Scientist: The target is a DUF1801 domain-containing protein from Paracoccaceae bacterium: MLLDPHRLEEQLREATAIDTGVRDAYLTFAHARFPGETTVRPAGHGYIERELRFEAKGDWLYSAVLNQKWVLWYFRKPALNAGLIDPGETKERFPVSEETSRGEIKLRVRGSAEALAVLKWVGAE

The starting binder is a nanobody, numbered sequentially along the chain: QVQLVESGGGLVQAGGSLRLSCAASGSIANVPRTGWYRQAPGKQRELVAAINQLGKIKYADSVKGRFTLSRDNAKNTVYLQMNSLKPEDTAVYYCNVVYGLQYWGQGTQVTVSS

Predicted structure:
Amino acid sequence: MLLDPHRLEEQLREATAIDTGVRDAYLTFAHARFPGETTVRPAGHGYIERELRFEAKGDWLYSAVLNQKWVLWYFRKPALNAGLIDPGETKERFPVSEETSRGEIKLRVRGSAEALAVLKWVGAE
Amino acid sequence: QVQLVESGGGLVQAGGSLRLSCAASGSIANVPRTGWYRQAPGKQRELVAAINQLGKIKYADSVKGRFTLSRDNAKNTVYLQMNSLKPEDTAVYYCNVVYGLQYWGQGTQVTVSS
Repeated sequence: MLLDPHRLEEQLREATAIDTGVRDAYLTFAHARFPGETTVRPAGHGYIERELRFEAKGDWLYSAVLNQKWVLWYFRKPALNAGLIDPGETKERFPVSEETSRGEIKLRVRGSAEALAVLKWVGAE
Repeated sequence: QVQLVESGGGLVQAGGSLRLSCAASGSIANVPRTGWYRQAPGKQRELVAAINQLGKIKYADSVKGRFTLSRDNAKNTVYLQMNSLKPEDTAVYYCNVVYGLQYWGQGTQVTVSS
């Protein structure tokens, strides 16, 4: 469930020069529906200007960071440690994904089709 | 909220077989992962078998060739066929579904006597 839809509107207003496919991907992530208590919260300040935080039960599971040429999607440590995401299978599904130095997985997403594929992989609708 | 109802546990002699069932309250056809874990007294919960969204199945090394995971999407049910049971297979077996979050059944006891 999207929290604070006004913050999302502000993010999109402020983020001029975003590729249309990237903007569509970000909106696809923002309106993601999960079967459980996972919420989507527009956030960002300072170094990370605009992101969506996917949170459940006090854990920050995923992040979608808005950039001009892509949305940078993170499978964060809380999701990996909770067994929600298998790293090896995720690298097989998204071969261009990269492992961070902290053992998280990041992926550049450039359109709604890719965003939907990521959402399906994490169990969103 | 996914509800999981397990059945099929019990007492069996070594070399015997059991079939565990886990009926889910909703569709499991496209969920990231469905399977079984087990926990013996004094030990940590360990994966037994799981099937992912792509239909790939992983088995613990200790059960390969003896246990078979299957899924009936029309009945929203996942099965664990356990053959050639050994006393070291004695544990509580838990159904698990990953669907945004992790969901667990209450567990079913499997006891393998010598």

Colleague: The structures and binding effects that follow, however plausible, are predictions rather than measurements.

Scientist: The first trial is G100Y, in the binder's CDR3. Is that variant predicted to bind more weakly than the starting design, or more strongly?

Colleague: Much more weakly, the predictions say. G100 only grazes the target's F34, T38, L84, V122 and G123, and with tyrosine no reliable complex emerges. The ring may be too large for that space, or the loop may need some of glycine's flexibility. The starting design remains the incumbent, our best so far.

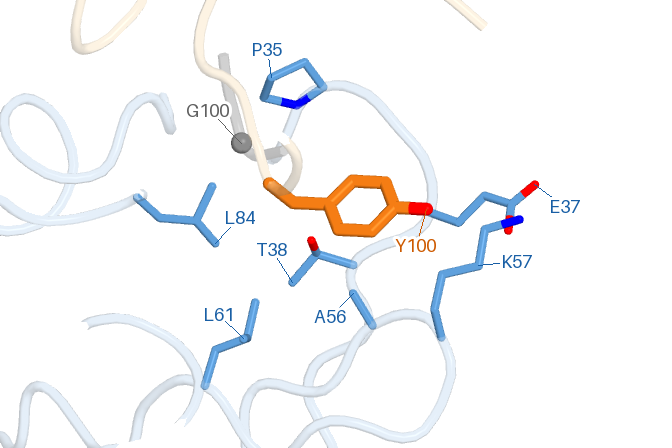
G100Y near target P35, T38, K57 and L84, with the old side chain gray, the new one orange and target residues blue. Only one of the repeated predictions is pictured each time, with dashes for its possible hydrogen bonds; the text goes by what most predictions agree on, which may be fewer bonds.

Scientist: How would you describe the impact of Q102P, also in CDR3?

Colleague: Strongly negative, by prediction. Q102 hydrogen-bonds to the backbone of the target's A82, and the proline variant has no convincing bound position. Proline cannot donate a hydrogen bond and also constrains the loop, so either change could be responsible.

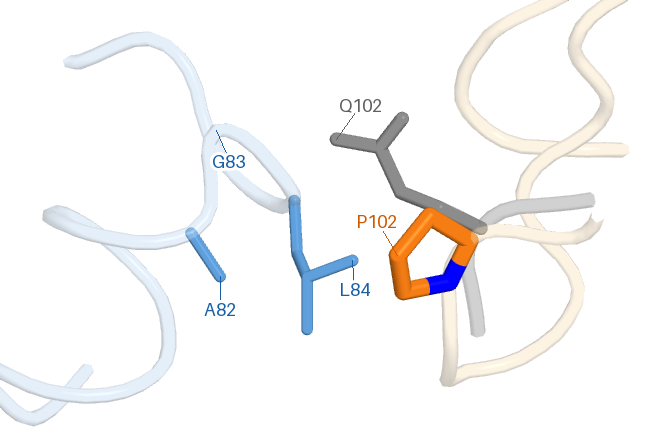
Q102P beside target A82, G83 and L84.

Scientist: What is your best estimate for K58R in CDR2: does it strengthen, weaken or preserve predicted binding?

Colleague: Preserves it, by this estimate. K58 forms salt bridges with the target's D86 and E89, and arginine makes the same ones. Either positive side chain seems to suit this acidic patch. With nothing gained, the incumbent stays.

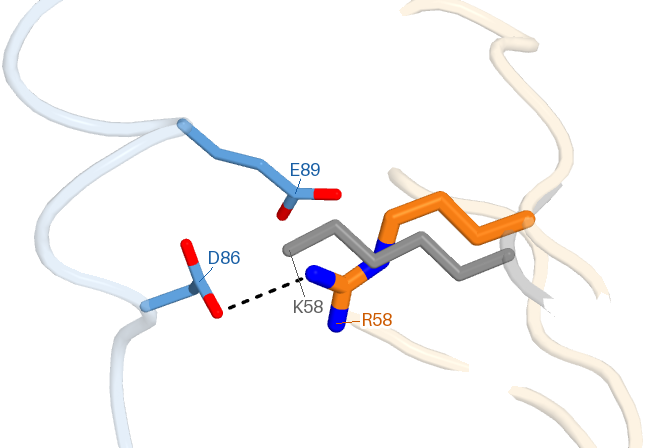
K58R with target D86 and E89.

Scientist: After L101G in CDR3, is the binder expected to hold the target more or less avidly?

Colleague: Apparently neither; predicted binding looks unchanged. L101 rests against the target's K57, while glycine merely brushes L84. Since the whole side chain can go, the leucine probably contributes little. The edit is not kept.

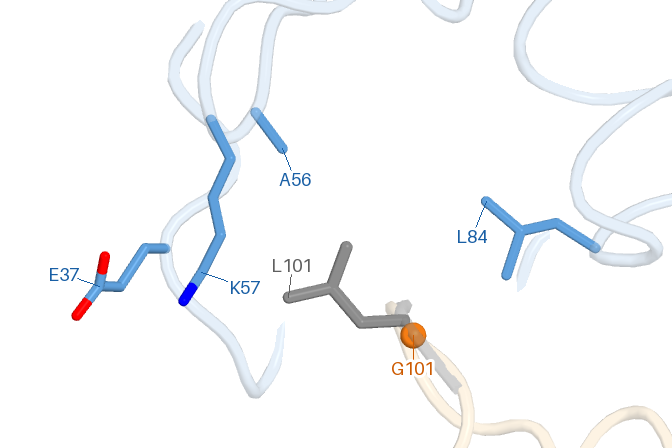
L101G near target E37, A56, K57 and L84.

Scientist: Does K56Y+K58E+Y99N+G100H, spanning CDR2 and CDR3, weaken predicted binding?

Colleague: Yes, sharply, in the model, which cannot place this variant with confidence. In the incumbent, K56 pairs with the target's E92, K58 with D86 and E89, and Y99 lies against P35. The edits remove both positive charges, put a negative one facing the acids and add a ring at position 100. Charge repulsion is a plausible cause, but no single edit can be blamed.

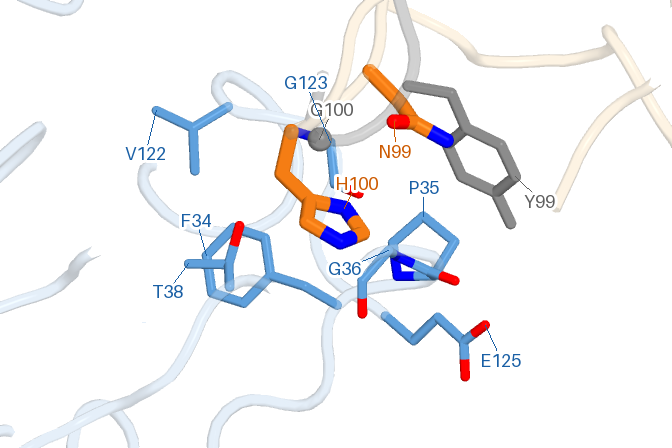
G100H and Y99N laid onto the earlier design's pose, near target F34, P35, T38 and V122.

Scientist: Describe the change in predicted affinity from N52R+Y99F+G100D+L101R, in the same loops.

Colleague: Predicted affinity holds steady. N52's hydrogen bond to the target's E89 becomes a salt bridge, F99 touches G36 as well as P35, and D100 meets G36 and hydrogen-bonds to the E37 backbone. Elsewhere, the binder's N30 gains a hydrogen bond to E125, and its L54 reaches E89 and E92.

Against that, R101 puts a positive charge beside the target's K57, and the binder's K56 and K58 lose their bridges to E92 and D86, respectively. Gains and losses may cancel, and the incumbent stands. Position 100 can evidently take something other than glycine, at least in this company.

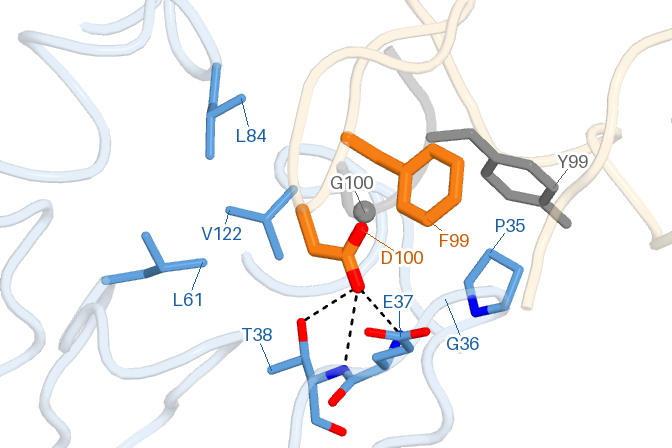
G100D and Y99F near target P35, G36, E37 and T38.

Scientist: Would the L54G variant, in CDR2, be expected to bind more weakly than the incumbent, or more strongly?

Colleague: Far more weakly, by prediction. L54 nestles against the target's R93 and W121, and without its side chain the model settles on no clear complex. Leucine on a tryptophan ring is a good way to bury nonpolar surface, and this contact seems to matter much more than the one L101 makes.

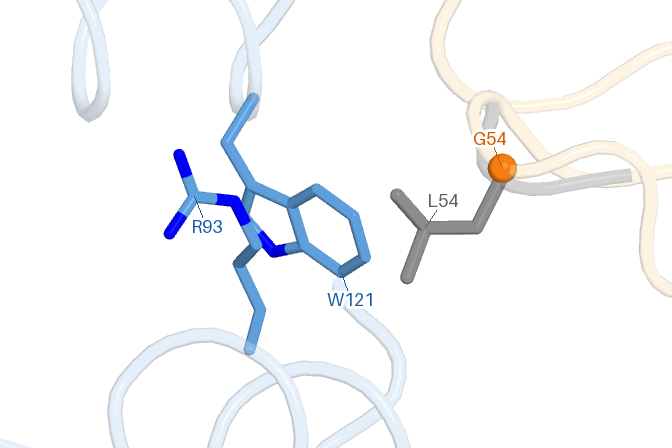
L54G beside target R93 and W121.

Scientist: How would you describe the impact of its neighbor's edit, Q53D?

Colleague: Very negative, as computed. Q53 hydrogen-bonds to the backbone of the target's K120 and lies against K120 and W121. With aspartate, the binding geometry becomes uncertain. A glutamine amide can donate a hydrogen bond to a backbone carbonyl, whereas a carboxylate cannot, and its charge may be costly to bury.

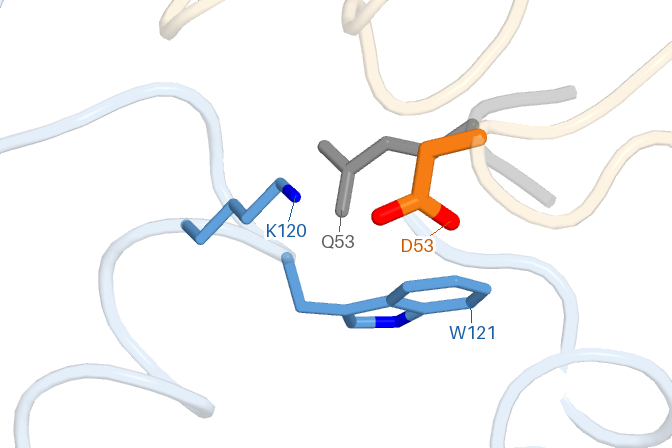
Q53D beside target K120 and W121.

Scientist: Does Y99N on its own strengthen, weaken or preserve modelled binding?

Colleague: Preserves it, by this estimate. Asparagine sits against the target's P35 just as tyrosine does, so the aromatic ring looks dispensable. That also suggests Y99N alone does not explain the earlier loss in the combination containing it. The incumbent is unchanged.

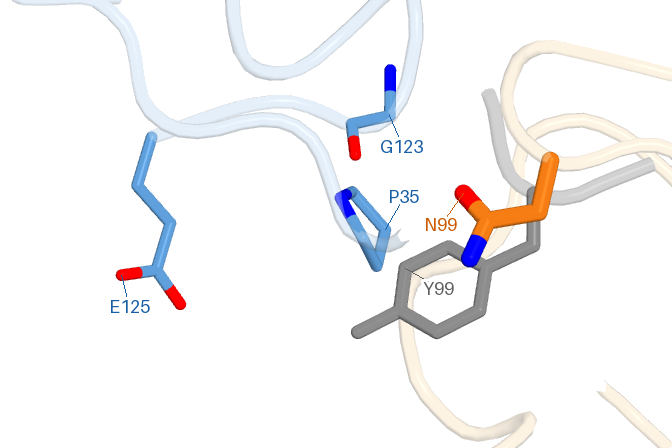
Y99N near target P35, G123 and E125.

Scientist: After G55D+K58R+Y99K+L101W, across CDR2 and CDR3, is the binder expected to hold on more or less avidly?

Colleague: More avidly, the predictions suggest, and this becomes the incumbent. Where leucine meets only the target's K57, W101 spreads across K57, L61 and L84. R58 keeps the bridges to D86 and E89 and also presses against E89. K99 retains the P35 contact, and position 55 makes no lasting contact before or after.

Tryptophan covering a largely nonpolar patch is an appealing explanation, particularly as K58R alone is neutral. Still, no variant isolates it, so the credit belongs to the set.

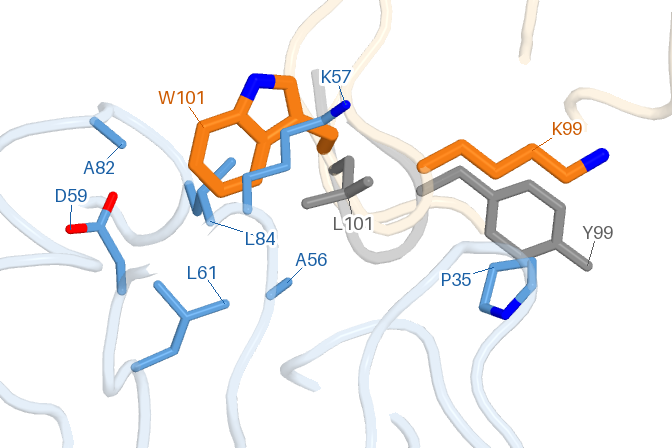
L101W and Y99K near target P35, K57, L61, A82 and L84.

Scientist: Is R33H, in CDR1, expected to weaken binding?

Colleague: Yes, predicted binding drops steeply. R33 hydrogen-bonds to the backbone of the target's G83, and the histidine variant finds no dependable placement. Histidine is shorter and mostly uncharged, so it may lack the reach or the charge that suits this spot.

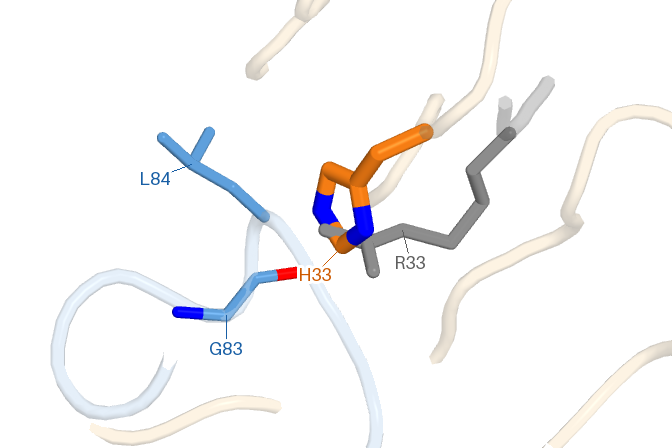
R33H beside target G83 and L84.

Scientist: Describe the change in predicted affinity from R58W, back in CDR2.

Colleague: Predicted affinity falls a long way. R58 bridges the target's D86 and E89, which a bulky, neutral tryptophan cannot do, and no trustworthy complex remains. With lysine and arginine roughly interchangeable here, positive charge appears to be what counts.

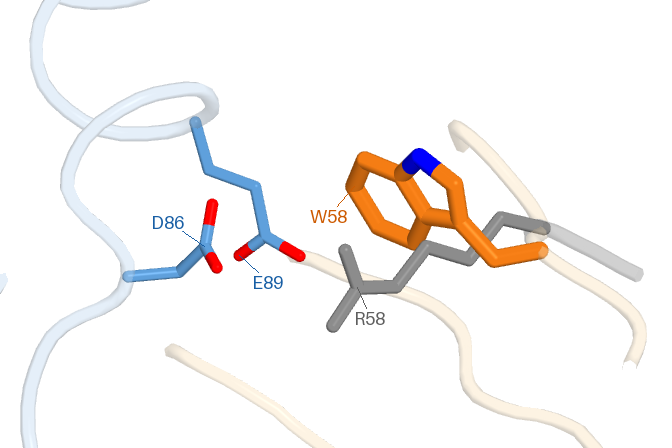
R58W with target D86 and E89.

Scientist: Is the Q53L variant's predicted binding weaker than the incumbent's, or stronger?

Colleague: Considerably weaker, as modelled. In this incumbent, Q53 touches the target's W121 and hydrogen-bonds to its backbone. Leucine lies against K120 and W121 but cannot make that bond, and the binder's L54 loses its contact with W121. Nonpolar contact alone seems a poor substitute for the amide.

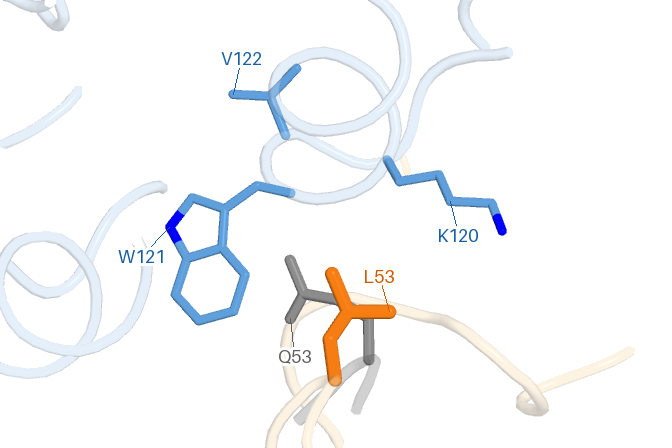
Q53L beside target K120, W121 and V122.

Scientist: How would you describe the impact of P32V+L54V+W101Y+Q102S, which involves all three loops?

Colleague: Heavily negative, in the prediction. In CDR1, V32 meets the target's V122 where proline meets G123, and V54 still touches W121. Y101 keeps K57 but gives up L61 and L84, while S102 loses the hydrogen bond to A82 and only skims A82 and L84. The thinner CDR3 contacts could account for the drop, though the edits cannot be separated.

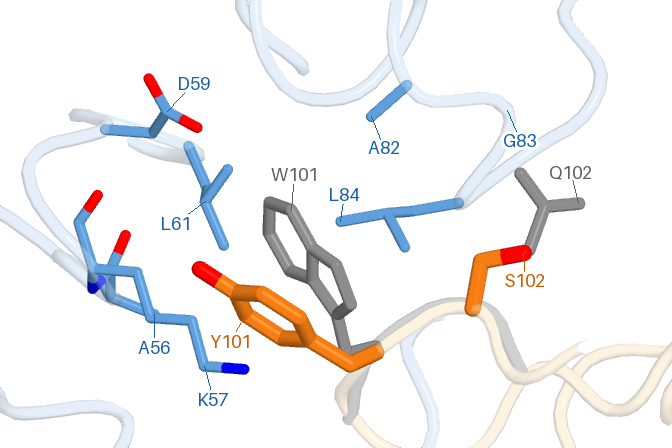
W101Y and Q102S near target K57, L61, A82 and L84.

Scientist: What is your best estimate for T34A, in the binder's CDR1: is predicted binding stronger, weaker or preserved?

Colleague: Stronger, by this estimate, so it joins the incumbent. Neither threonine nor alanine makes steady contact with the target, so the contacts do not explain the gain. A smaller side chain might let neighboring residues such as R33 settle differently, but that is conjecture.

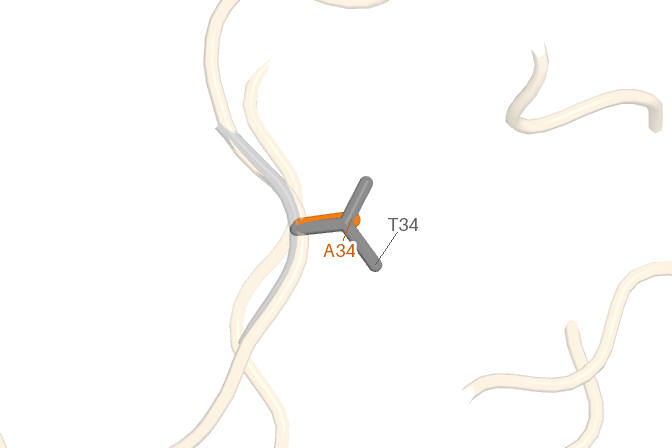
T34A, with no target residue close enough to be drawn.

Scientist: After R33Y, does the modelled binder hold the target more or less avidly?

Colleague: Much less avidly, it is predicted. The incumbent has R33's hydrogen bond to the target's G83 backbone, whereas the tyrosine variant has no well-defined way of docking. As with histidine, a ring apparently cannot stand in for arginine's long, flexible, charged side chain.

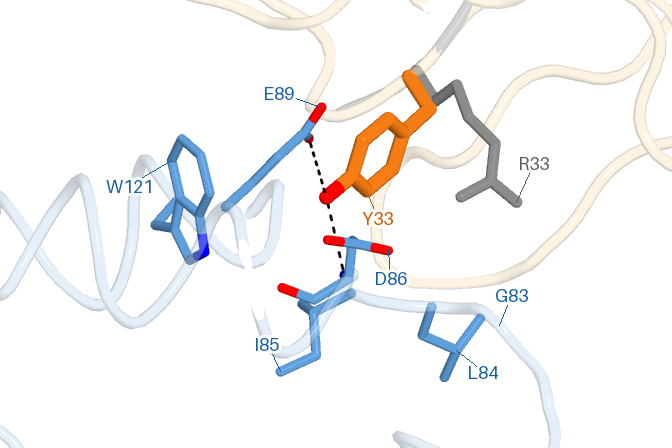
R33Y near target G83, L84, D86 and E89.

Scientist: Does Q53Y weaken computed binding?

Colleague: Yes, greatly, according to the model. Q53 now hydrogen-bonds to the backbones of the target's K120 and W121. Tyrosine still lies against both residues but makes neither bond. The binder's N52 also loses its hydrogen bond to E89, and L54 comes off W121.

There are new contacts: the binder's N30 with K120, P32 with W121, and a backbone hydrogen bond from G100 to G123. They evidently do not compensate, and the ring may be pushing CDR2 out of place.

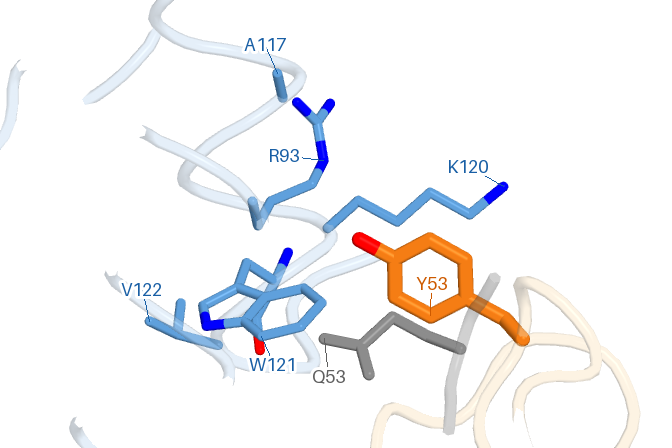
Q53Y near target R93, A117, K120 and W121.

Scientist: Describe the change in predicted affinity from P32F+L54S+V98T+G100M.

Colleague: Predicted affinity plunges, and the bound arrangement is left in doubt. In the incumbent, P32 touches the target's G123, L54 touches W121, CDR3's V98 touches L84, and G100 lightly brushes P35 and T38. The edits make two nonpolar contacts more polar and add bulk at 32 and 100. L54S is a suspect, given L54G, but any of them could contribute.

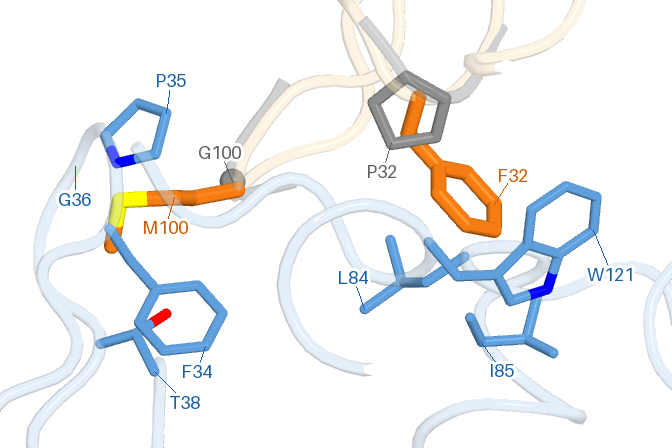
G100M and P32F laid onto the earlier design's pose, near target F34, P35, L84 and W121.

Scientist: Would the Q53N variant be expected to bind more weakly than the incumbent, or more strongly?

Colleague: More strongly, by prediction, and it becomes the incumbent. Asparagine keeps both hydrogen bonds to the backbones of the target's K120 and W121. It still rests on W121, though no longer on K120, and the binder's N52 now touches W121 too. The shorter amide may draw the loop closer. Aspartate is about the same size yet fares badly, which points to the neutral, hydrogen-donating amide as the useful feature.

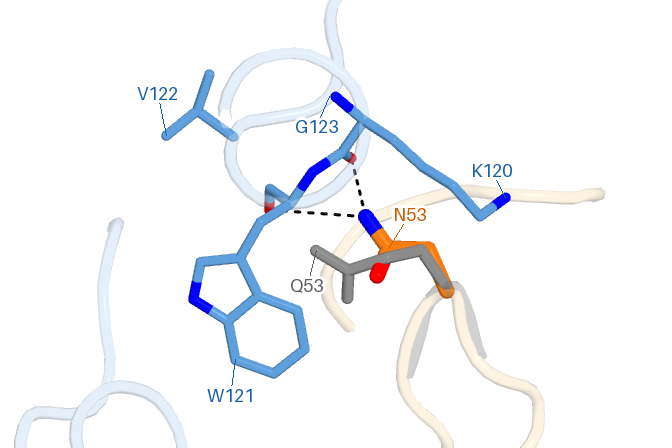
Q53N beside target K120, W121, V122 and G123.

Scientist: Which design is best overall?

Colleague: The one carrying T34A+Q53N+G55D+K58R+Y99K+L101W. It is predicted to bind far better than the start, with a confidently modelled interface: QVQLVESGGGLVQAGGSLRLSCAASGSIANVPRAGWYRQAPGKQRELVAAINNLDKIRYADSVKGRFTLSRDNAKNTVYLQMNSLKPEDTAVYYCNVVKGWQYWGQGTQVTVSS

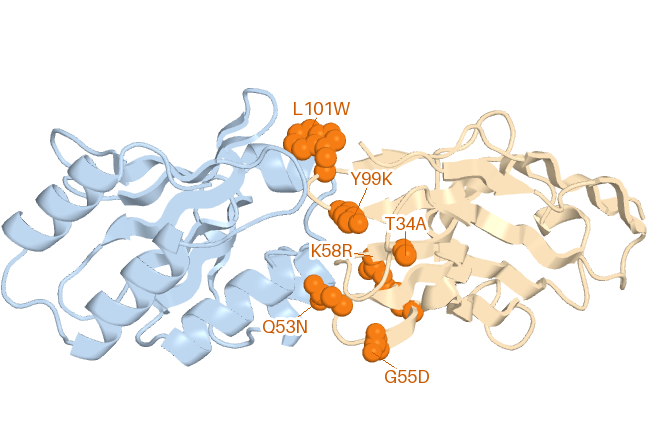
The final complex, with the target pale blue, the binder pale orange and side chains that differ from the start as orange spheres.

Scientist: So what does this target want from a binder?

Colleague: Around the target's K120 and W121, the predictions favor an amide at binder position 53, preferably asparagine, to bond with the backbone, and leucine at 54 against the tryptophan. Facing the target's acids, they favor arginine or lysine at 58 for D86 and E89. The best design also keeps N52 bonded to E89 and K56 paired with E92, though neither is tested alone.

Along the target's A82 to L84, they favor R33 and Q102 for backbone hydrogen bonds. V98 rests on L84, and W101 covers K57, L61, A82 and L84, although its benefit is seen only in combination. Alanine is preferred to threonine at binder position 34, and position 99 is tolerant.

They disfavor rings at 33, aspartate, leucine or tyrosine at 53, stripping the side chain from 54, losing the positive charge at 58, proline at 102 and, probably, bulky side chains at 100.